Mutating a minibinder against a cyanobacterial calcium-binding protein

The target is a calcium-binding protein from Cyanobacteriota, or possibly one domain of it. Its site is a largely hydrophobic surface formed by strands and helices.

Target sequence: MSFTDLSPNQDFFNEEEAVVDLIPNDAFLSSNSVLSLLAAFDPSFSDLVADFANDLPDASGQVLVDDGLFEVNLQLADGTTLTGSFDAPATLRSYADLAAVSDGTVTLSGGILDAAIAIDGETATLSGFDLSAAASALVLNAVSAIDATIPLTNGAFVVDLASALGPISGTIDVAGGDLNLDLTTPFGQLVADVDFQDDAIFPFTAPVPVLGDITGAIDFNSGNIVASLGPFGDLAVPISALSGELTFADGFADLNAILPIGSGLSLPVATDIEIGPLASEYVAEFVQDLEGTGTLTSGILDATVASPLGLFETVFDVVAFTSQGANFFAGIDGAVDIGNGMATASLTTPLGDINDSFDLTTLAPALETPVAELI

Starting 66-residue binder: MSYYSKLLLKFLIKGIMKIVFEQLYEIYKEKAKDDPNAKKIAILIKIYTPKSQSDLKEIINELKNI

This is the structural model for those sequences.
């Protein structure tokens, strides 16, 4: 079963971000790296970004969307009118046009990407791009998108997920201080023991009748749940004795389990495991082992990469992929109402309808992420 | 709010920011006639919001005169 058959709309959106990340130099890196350099040369430019982030929550009006043409009509707090438009399909088609006149070479060594690309005969270079950092960010985002509740039985859980990248199935077992993975993924079999670092101790506090609040930990290094029961001594029980639920949301795995401790008493074991950083570190190490070369000919990348999982050969048509992105945005219609510190969206998209509200007063931290992405 | 909704709203907000910066460019371009700092800011805005290869060529020509 192909990934595109299960989640074509989400795959497309994630592939859109990946294509933008893969387009060399001036289309992507100019918007990110040049802004960081400009901010270093003139702090007043960075102040304009901050002023925008602080002013938008006080605006009112509407953004109309017609086949991916965003038409902005806002009144700002000072009474000035902000009008304008941006055409996402046309912008992406212009990027496809740039890709179509791009030729060059790409090398990957130790996770470092180097490129020399001629865009319509004018050469640009990318030197020392750390692909492991970029891949880590993508994995963190993908893991953050997992939303599932899975039963935990005897320290193991069965994975059967449809993801934006395709089906993921198999088992994850916690034994002996490791995560033991046996997964079938769209990229092949993942059979690994993921060693938690020396700090793989996850504390919890459990209210127990009569005993009060019990402090304990899940210690993956020993493979035990440990707790002090006060006058009743210390508890050390294998993690495999747990039964309960593991809830994946927002890059966390929330464990909610019960451990019987005798005399009709139970120890509720509840803790959050931040899985995003664990997954992103694993991917960063994998990418650091990649070695490869590629040629770009009129926007078509022909590449060979040696990896720990073997030799991968690919032909990737950047022009066609970017054009598919344009077609995706051309399917977006509706409105976003801005007012009272809120953006309220009512949109039809190829990935389904969006009827959501966003609190614009949180915008300065969120836009710092887009500005930080320029670093 | 879903992850997909977050990404699309971030795209929208970045699009609105580019519209603001394009309008700021016209203001700073006019101020640049009398203020060298405004000229520098106008160039920086244009470097951030290029629309075409001809805009990039114009920026390169302006940078040669710095």
């Amino acid at each position: 079963m192909s990934f595109t058959d299960l989640s074509p709309n989400q795959d497309f959106f994630n592939e859109e971000e990946a294509v933008v990340d893969l387009i060399p130099n001036d289309a992507f890196l100019s918007s990110n790296s040049v802004l960081s350099l400009l901010a270093a040369f003139d702090p007043s430019f960075s102040d304009l970004v901050a002023d925008f982030a602080n002013d938008l929550p006080d605006a009112s009006g509407q953004v109309l969307v017609d086949d991916g043409l965003f038409e902005v009509n806002l009144q700002l707090a000072d009474g000035t009118t902000l009008t304008g438009s941006f055409d996402a399909p046309a912008t992406l088609r212009s990027y496809a046009d740039l890709a179509a006149v791009s030729d060059g070479t790409v090398t990957l060594s130790g996770g470092i990407l180097d490129a020399a690309i001629a865009i319509d005969g004018e050469t640009a270079t990318l030197s020392g791009f750390d692909l492991s950092a970029a891949a880590s960010a993508l994995v963190l985002n993908a893991v953050s998108a997992i939303d599932a509740t899975i039963p935990l039985t005897n320290g193991a859980f069965v994975v059967d997920l449809a993801s934006a990248l395709g089906p993921i199935s198999g088992t994850i077992d916690v034994a002996g201080g490791d995560l033991n993975l046996d997964l079938t993924t769209p990229f092949g079999q993942l059979v690994a023991d993921v060693d938690f670092q020396d700090d793989a101790i996850f504390p919890f506090t459990a209210p127990v009748p009569v005993l009060g609040d019990i402090t304990g930990a899940i210690d993956f290094n020993s493979g035990n749940i440990v707790a002090s029961l006060g006058p009743f001594g210390d508890l050390a029980v294998p993690i495999s004795a747990l039964s309960g639920e593991l809830t994946f949301a927002d890059g966390f795995a929330d464990l909610n389990a019960i451990l019987p401790i005798g005399s009709g008493l139970s120890l509720p074991v509840a803790t959050d495991i931040e899985i995003g950083p664990l997954a992103s570190e694993y991917v960063a190490e994998f990418v650091q082992d990649l070695e490869g070369t590629g040629t770009l000919t009129s926007g078509i990348l022909d590449a060979t990469v040696a990896s720990p999982l073997g030799l991968f050969e690919t032909v990737f048509d950047v022009v066609a992929f970017t054009s598919q992105g344009a077609n995706f945005f051309a399917g977006i219609d509706g409105a976003v109402d801005i007012g009272n510190g809120m953006a309220t969206a009512s949109l039809t998209t190829p990935l389904g309808d969006i009827n959501d509200s966003f609190d614009l007063t949180t915008l300065a931290p969120a836009l710092e992420t887009p500005v930080a992405e320029l670093i | 709010m879903s992850y997909y909704s977050k990404l699309l709203l971030k795209f929208l907000i970045k699009g609105i920011m580019k519209i603001v910066f394009e309008q700021l460019y016209e203001i700073y371009k006019e101020k640049a006639k009398d203020d060298p700092n405004a000229k520098k800011i106008a160039i920086l805005i244009k470097i951030y919001t290029p629309k075409s290869q001809s805009d990039l060529k114009e920026i390169i020509n302006e940078l040669k005169n710095i």

The binder's first helix lies against target residues including Phe52, Phe70, Phe86 and Phe358, while its second meets the target's Leu38, Phe45 and Leu48. All structures and binding outcomes here are computed, not measured. Each mutant is compared with the parent, meaning the best design so far, and all mutations are in the binder.

Q53D changes a third-helix glutamine that rests on the target's Leu98. This mutant is predicted to be a weaker binder than the parent. It has no reliable pose, but aspartate may be too short for that contact, or repelled by the target's nearby Asp120.

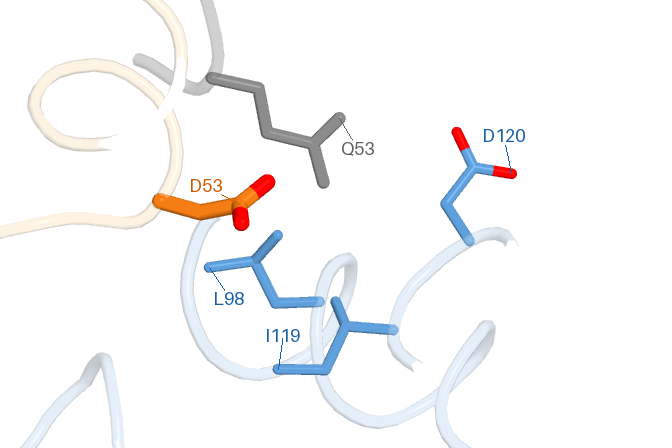
Q53D overlaid on the parent's pose, with the old side chain gray, the new one orange, and target Leu98, Ile119 and Asp120 blue. The close-ups each come from a single predicted structure, whose polar contacts are dashed; the text goes by what most predictions agree on, which may be fewer bonds.

I13F replaces a first-helix isoleucine nestled among the target's Phe52, Leu56, Phe358 and Leu363. The predicted effect is that binding gets much weaker. The mutant cannot be placed with confidence. Both residues are hydrophobic, so the trouble is probably fitting a rigid ring into this space.

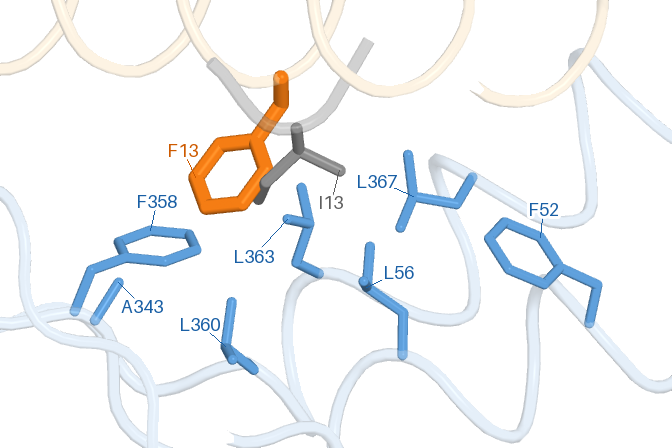
I13F with target Phe52, Leu56, Phe358 and Leu363.

Y4F removes the hydroxyl from a first-helix tyrosine that hydrogen-bonds to the target's Thr349 and touches its Phe13, Phe328, Leu351 and Ile354. Against the parent, it is modelled as weaker. Its pose is uncertain, but since the ring remains, the missing hydrogen bond is the natural suspect.

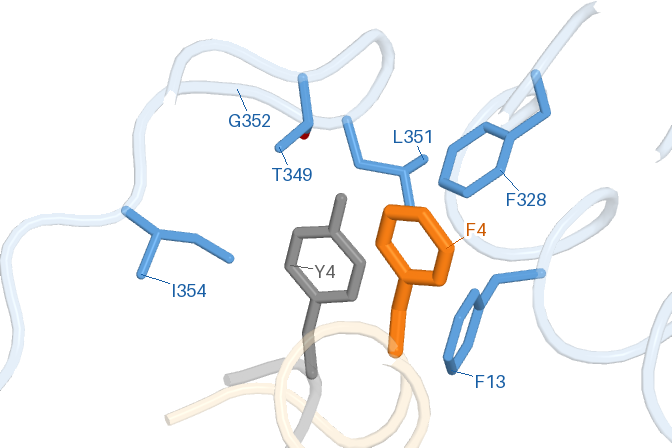
Y4F overlaid on the parent's pose, with target Phe328, Thr349, Leu351 and Ile354.

K40Q neutralizes a second-helix lysine that only grazes the target's Asp42. If it is introduced, binding is expected to weaken greatly. No dependable pose emerges. Lost charge attraction could contribute, though so light a contact hardly explains the size of the drop.

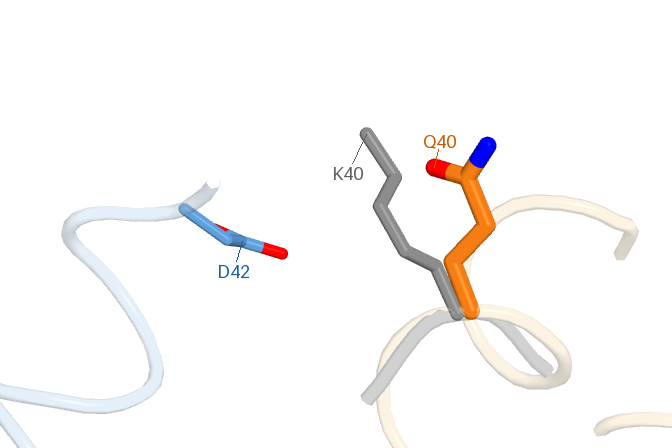
K40Q overlaid on the parent's pose, with target Asp42.

M17K swaps out a first-helix methionine lying against the target's Phe52. It is computed to be a strongly affinity-reducing change. The new contacts are unresolved, but burying a charge on this hydrophobic face would probably be costly.

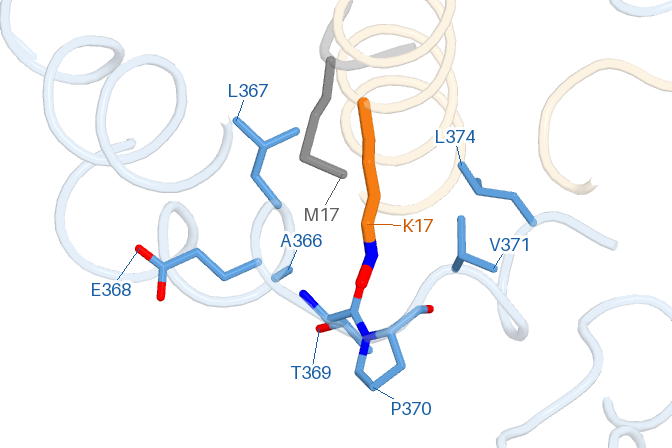
M17K with target Leu367, Glu368, Pro370 and Val371.

L7F, K14W and I45F come together. In the first helix, Leu7 touches the target's Glu17 and Lys14 has no consistent partner; in the second, Ile45 meets the target's Phe45 and Leu48. This mutant is a far weaker predicted binder than the parent. It lacks a trustworthy pose, and while the added bulk may crowd the interface, no single mutation can be blamed.

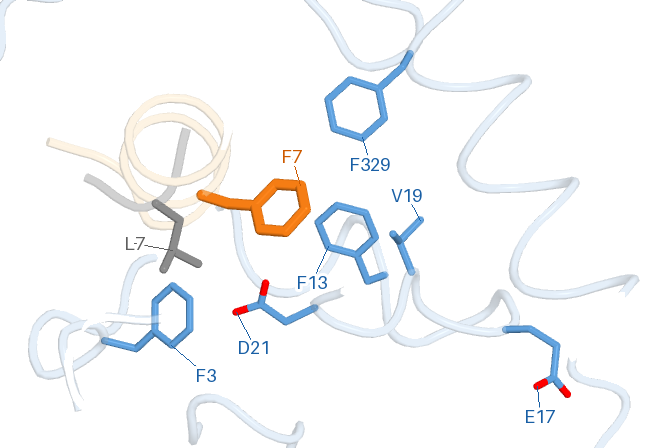
L7F with target Phe13, Glu17 and Phe329.

V20Q puts a polar side chain where a first-helix valine contacts the target's Phe52 and Leu82. The expected effect is that binding gets stronger, and this mutant becomes the parent. Gln20 keeps both partners. Elsewhere, binder Lys14 gains a hydrogen bond to target Asn32, while binder Met1, Leu12 and Ile13 lose some packing. Glutamine may pack with its methylenes and leave its amide exposed, but the contacts do not clearly explain the gain.

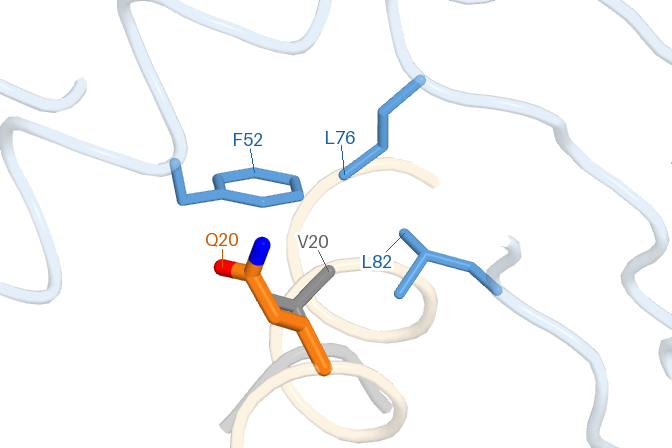
V20Q with target Phe52, Leu76 and Leu82.

I66L alters the binder's C-terminal residue, which makes no lasting target contact. Versus the parent, predicted binding is about equivalent, so it is not kept. Leu66 is similarly unengaged, which probably explains the tie, although the pose shifts and binder Lys14 loses its hydrogen bond.

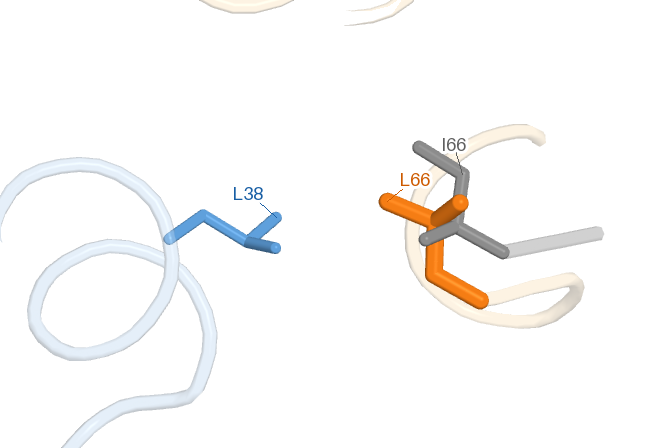
I66L with target Leu38, the parent overlaid on the new pose.

Y3A, L12W and I60R are combined next. The parent's Tyr3 and Ile60 have no regular partners, whereas its Leu12 sits against the target's strand residues Val63, Phe70 and Val336. With these introduced, binding is predicted to weaken sharply. No convincing pose is found. Tryptophan may overfill the space at position 12, but its effect is not isolated.

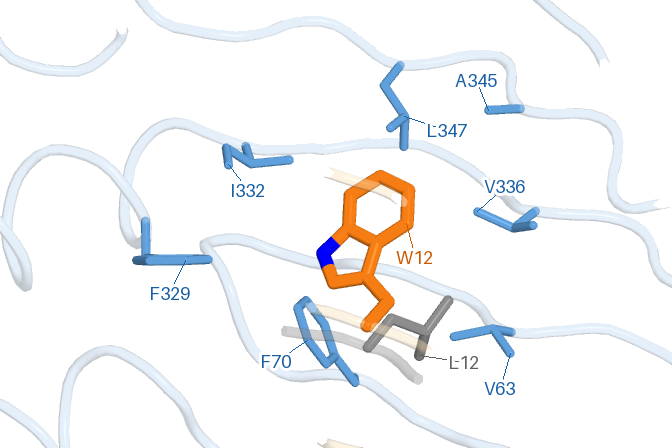
L12W with target Val63, Phe70 and Val336.

Y48M replaces a second-helix tyrosine lying on the target's Leu35 and Phe45. It is modelled as an affinity-reducing change. Met48 keeps both partners and the first helix gains some packing, but binder Lys40 loses a salt bridge to target Asp42, and binder Leu44 and Ile45 lose contact with target Asp42 and Leu48, respectively. The ring may help seat the whole second helix.

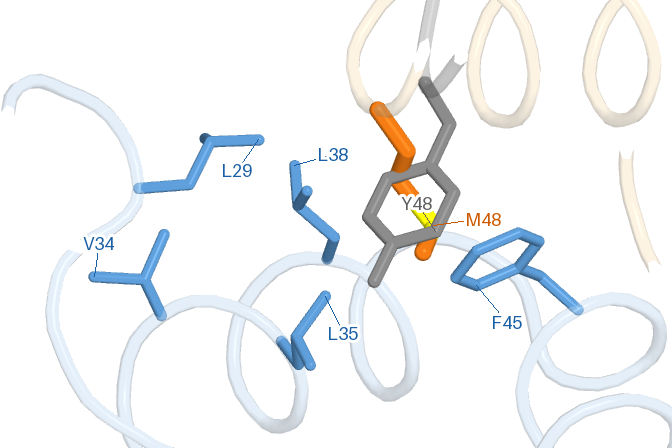
Y48M with target Leu35, Leu38 and Phe45.

S2Y, M17W and I47V change a loop serine with no stable contact, a methionine now touching the target's Leu35, Val49 and Phe52, and an isoleucine on the target's Leu38. The mutant is computed to be a much weaker binder than the parent. Its placement is unclear. Position 17 may need a flexible, uncharged chain, which would also fit M17K, though the other mutations could contribute.

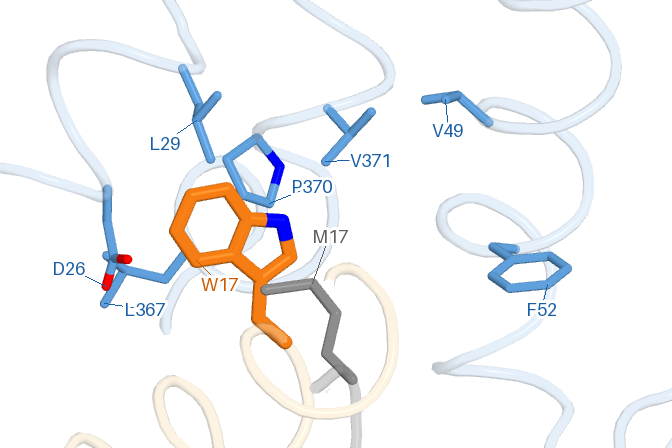
M17W with target Val49, Phe52 and Leu367.

L7Y changes a leucine that now just brushes the target's Ile23. The predicted effect is that binding gets neither stronger nor weaker, and the parent stays. Tyr7 reaches target Ala164, while binder Lys14 loses its bond to target Asn32. The position seems peripheral enough to accept a ring without benefiting.

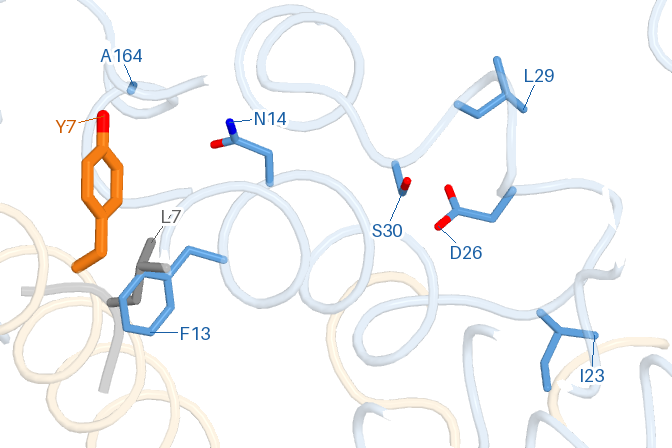
L7Y with target Ile23 and Ala164.

P50F replaces a proline in the loop after the second helix, in marginal contact with the target's Tyr95. Against the parent, it is predicted to be stronger, and it is carried forward with V20Q. Phe50 lies against target Tyr95 and Leu98 and makes a backbone hydrogen bond to Tyr95. Binder Met1 and Ile13 gain packing, while Lys14 and Gln20 let go of target Asn32 and Phe52, respectively. The ring probably covers more hydrophobic surface, and removing proline may free the backbone.

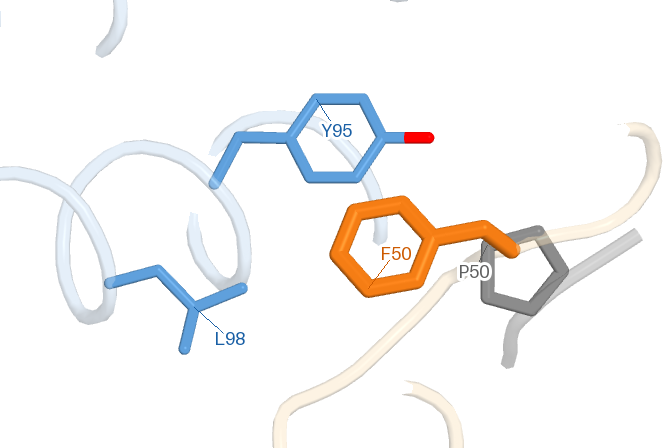
P50F with target Tyr95 and Leu98.

I19V trims a first-helix isoleucine spanning the target's Val72, Leu82, Gly84, Ser85 and Phe86. If it is introduced, binding is expected to stay about the same, so the parent is retained. Val19 keeps all but Phe86, which binder Lys18 picks up, and binder Leu12 loses some packing. The extra methyl group appears dispensable.

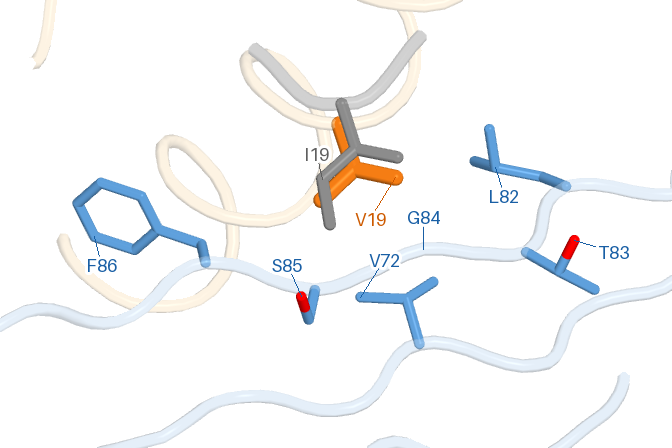
I19V with target Val72, Leu82, Gly84, Ser85 and Phe86.

L9F, L12I and I19V pair that trim with changes to Leu9, which touches the target's Ala345 and Phe358, and Leu12, which touches its Val63, Phe70 and Val336. Together they are a predicted affinity-enhancing change, and all three pass into the parent. Phe9 spreads across target Ala343, Ala345, Asp356, Ser357 and Phe358. Ile12 keeps only Phe70, Val19 retains target Leu82, Gly84 and Ser85, and binder Leu8 moves from target Ile354 to Leu347. The small alanines plausibly leave room for a ring. I19V was neutral alone, but L9F and L12I are never separated, so the credit belongs to the set.

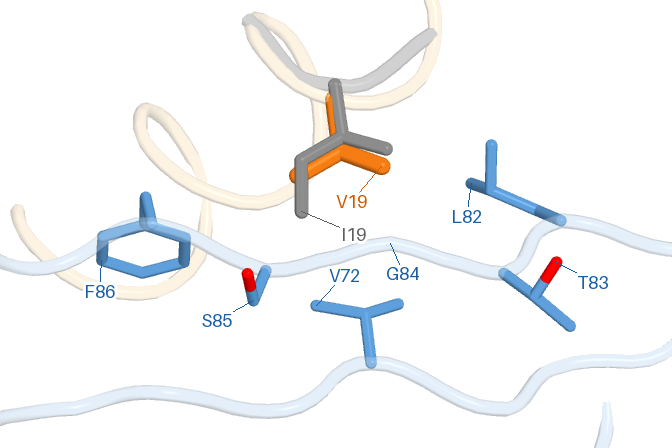
I19V in the triple mutant, with target Leu82, Gly84 and Ser85.

S5N, I12R and I16L all fall in the first helix, where Ser5 touches target Ile354, Ile12 touches target Phe70, and Ile16 meets target Phe52, Val63 and Val72. This mutant is modelled as a far weaker binder than the parent and is dropped. No pose is reliable. Arginine facing hydrophobic strands is the likeliest cause, though it is not tested alone.

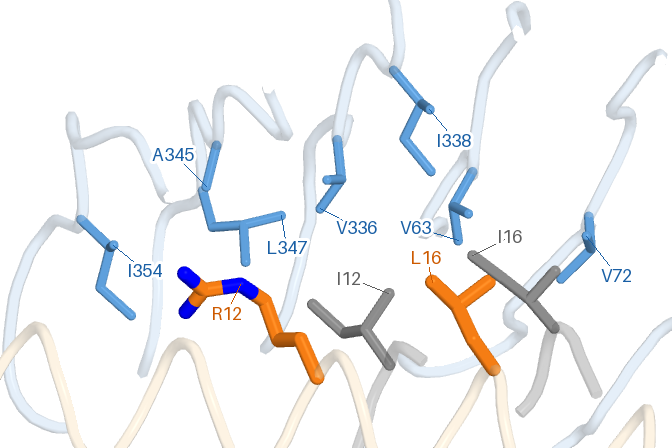
I16L and I12R with target Val63, Val72, Val336 and Leu347.

The best design carries L9F, L12I, I19V, V20Q and P50F. It has a confidently modelled interface and is predicted to bind far better than the start.

Final sequence: MSYYSKLLFKFIIKGIMKVQFEQLYEIYKEKAKDDPNAKKIAILIKIYTFKSQSDLKEIINELKNI

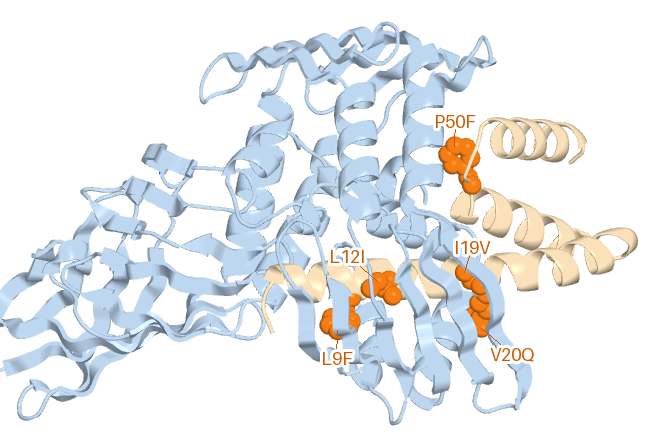
The final complex, with the target pale blue, the binder pale orange, and side chains that differ from the start as orange spheres.

For this target, the predictions favor a first helix with a closely fitted hydrophobic face. That means aromatics at binder positions 9, 11 and 21, medium aliphatics at 12, 13 and 16, methionine at 17, and a hydrogen-bonding tyrosine at 4, although the case for 11 and 21 rests on contacts alone. Position 19 accepts valine or isoleucine, and 20 prefers glutamine to valine. Beyond that helix, they favor Lys40 near the target's Asp42, tyrosine at 48, phenylalanine at 50 against the target's Tyr95 and Leu98, and glutamine over aspartate at 53.

They argue against phenylalanine at binder position 13, lysine at 17 and, less certainly because other mutations came along, arginine at 12 or tryptophan at 12 or 17. Extra bulk seems to help where target surface is left uncovered and to hurt where the fit is already snug.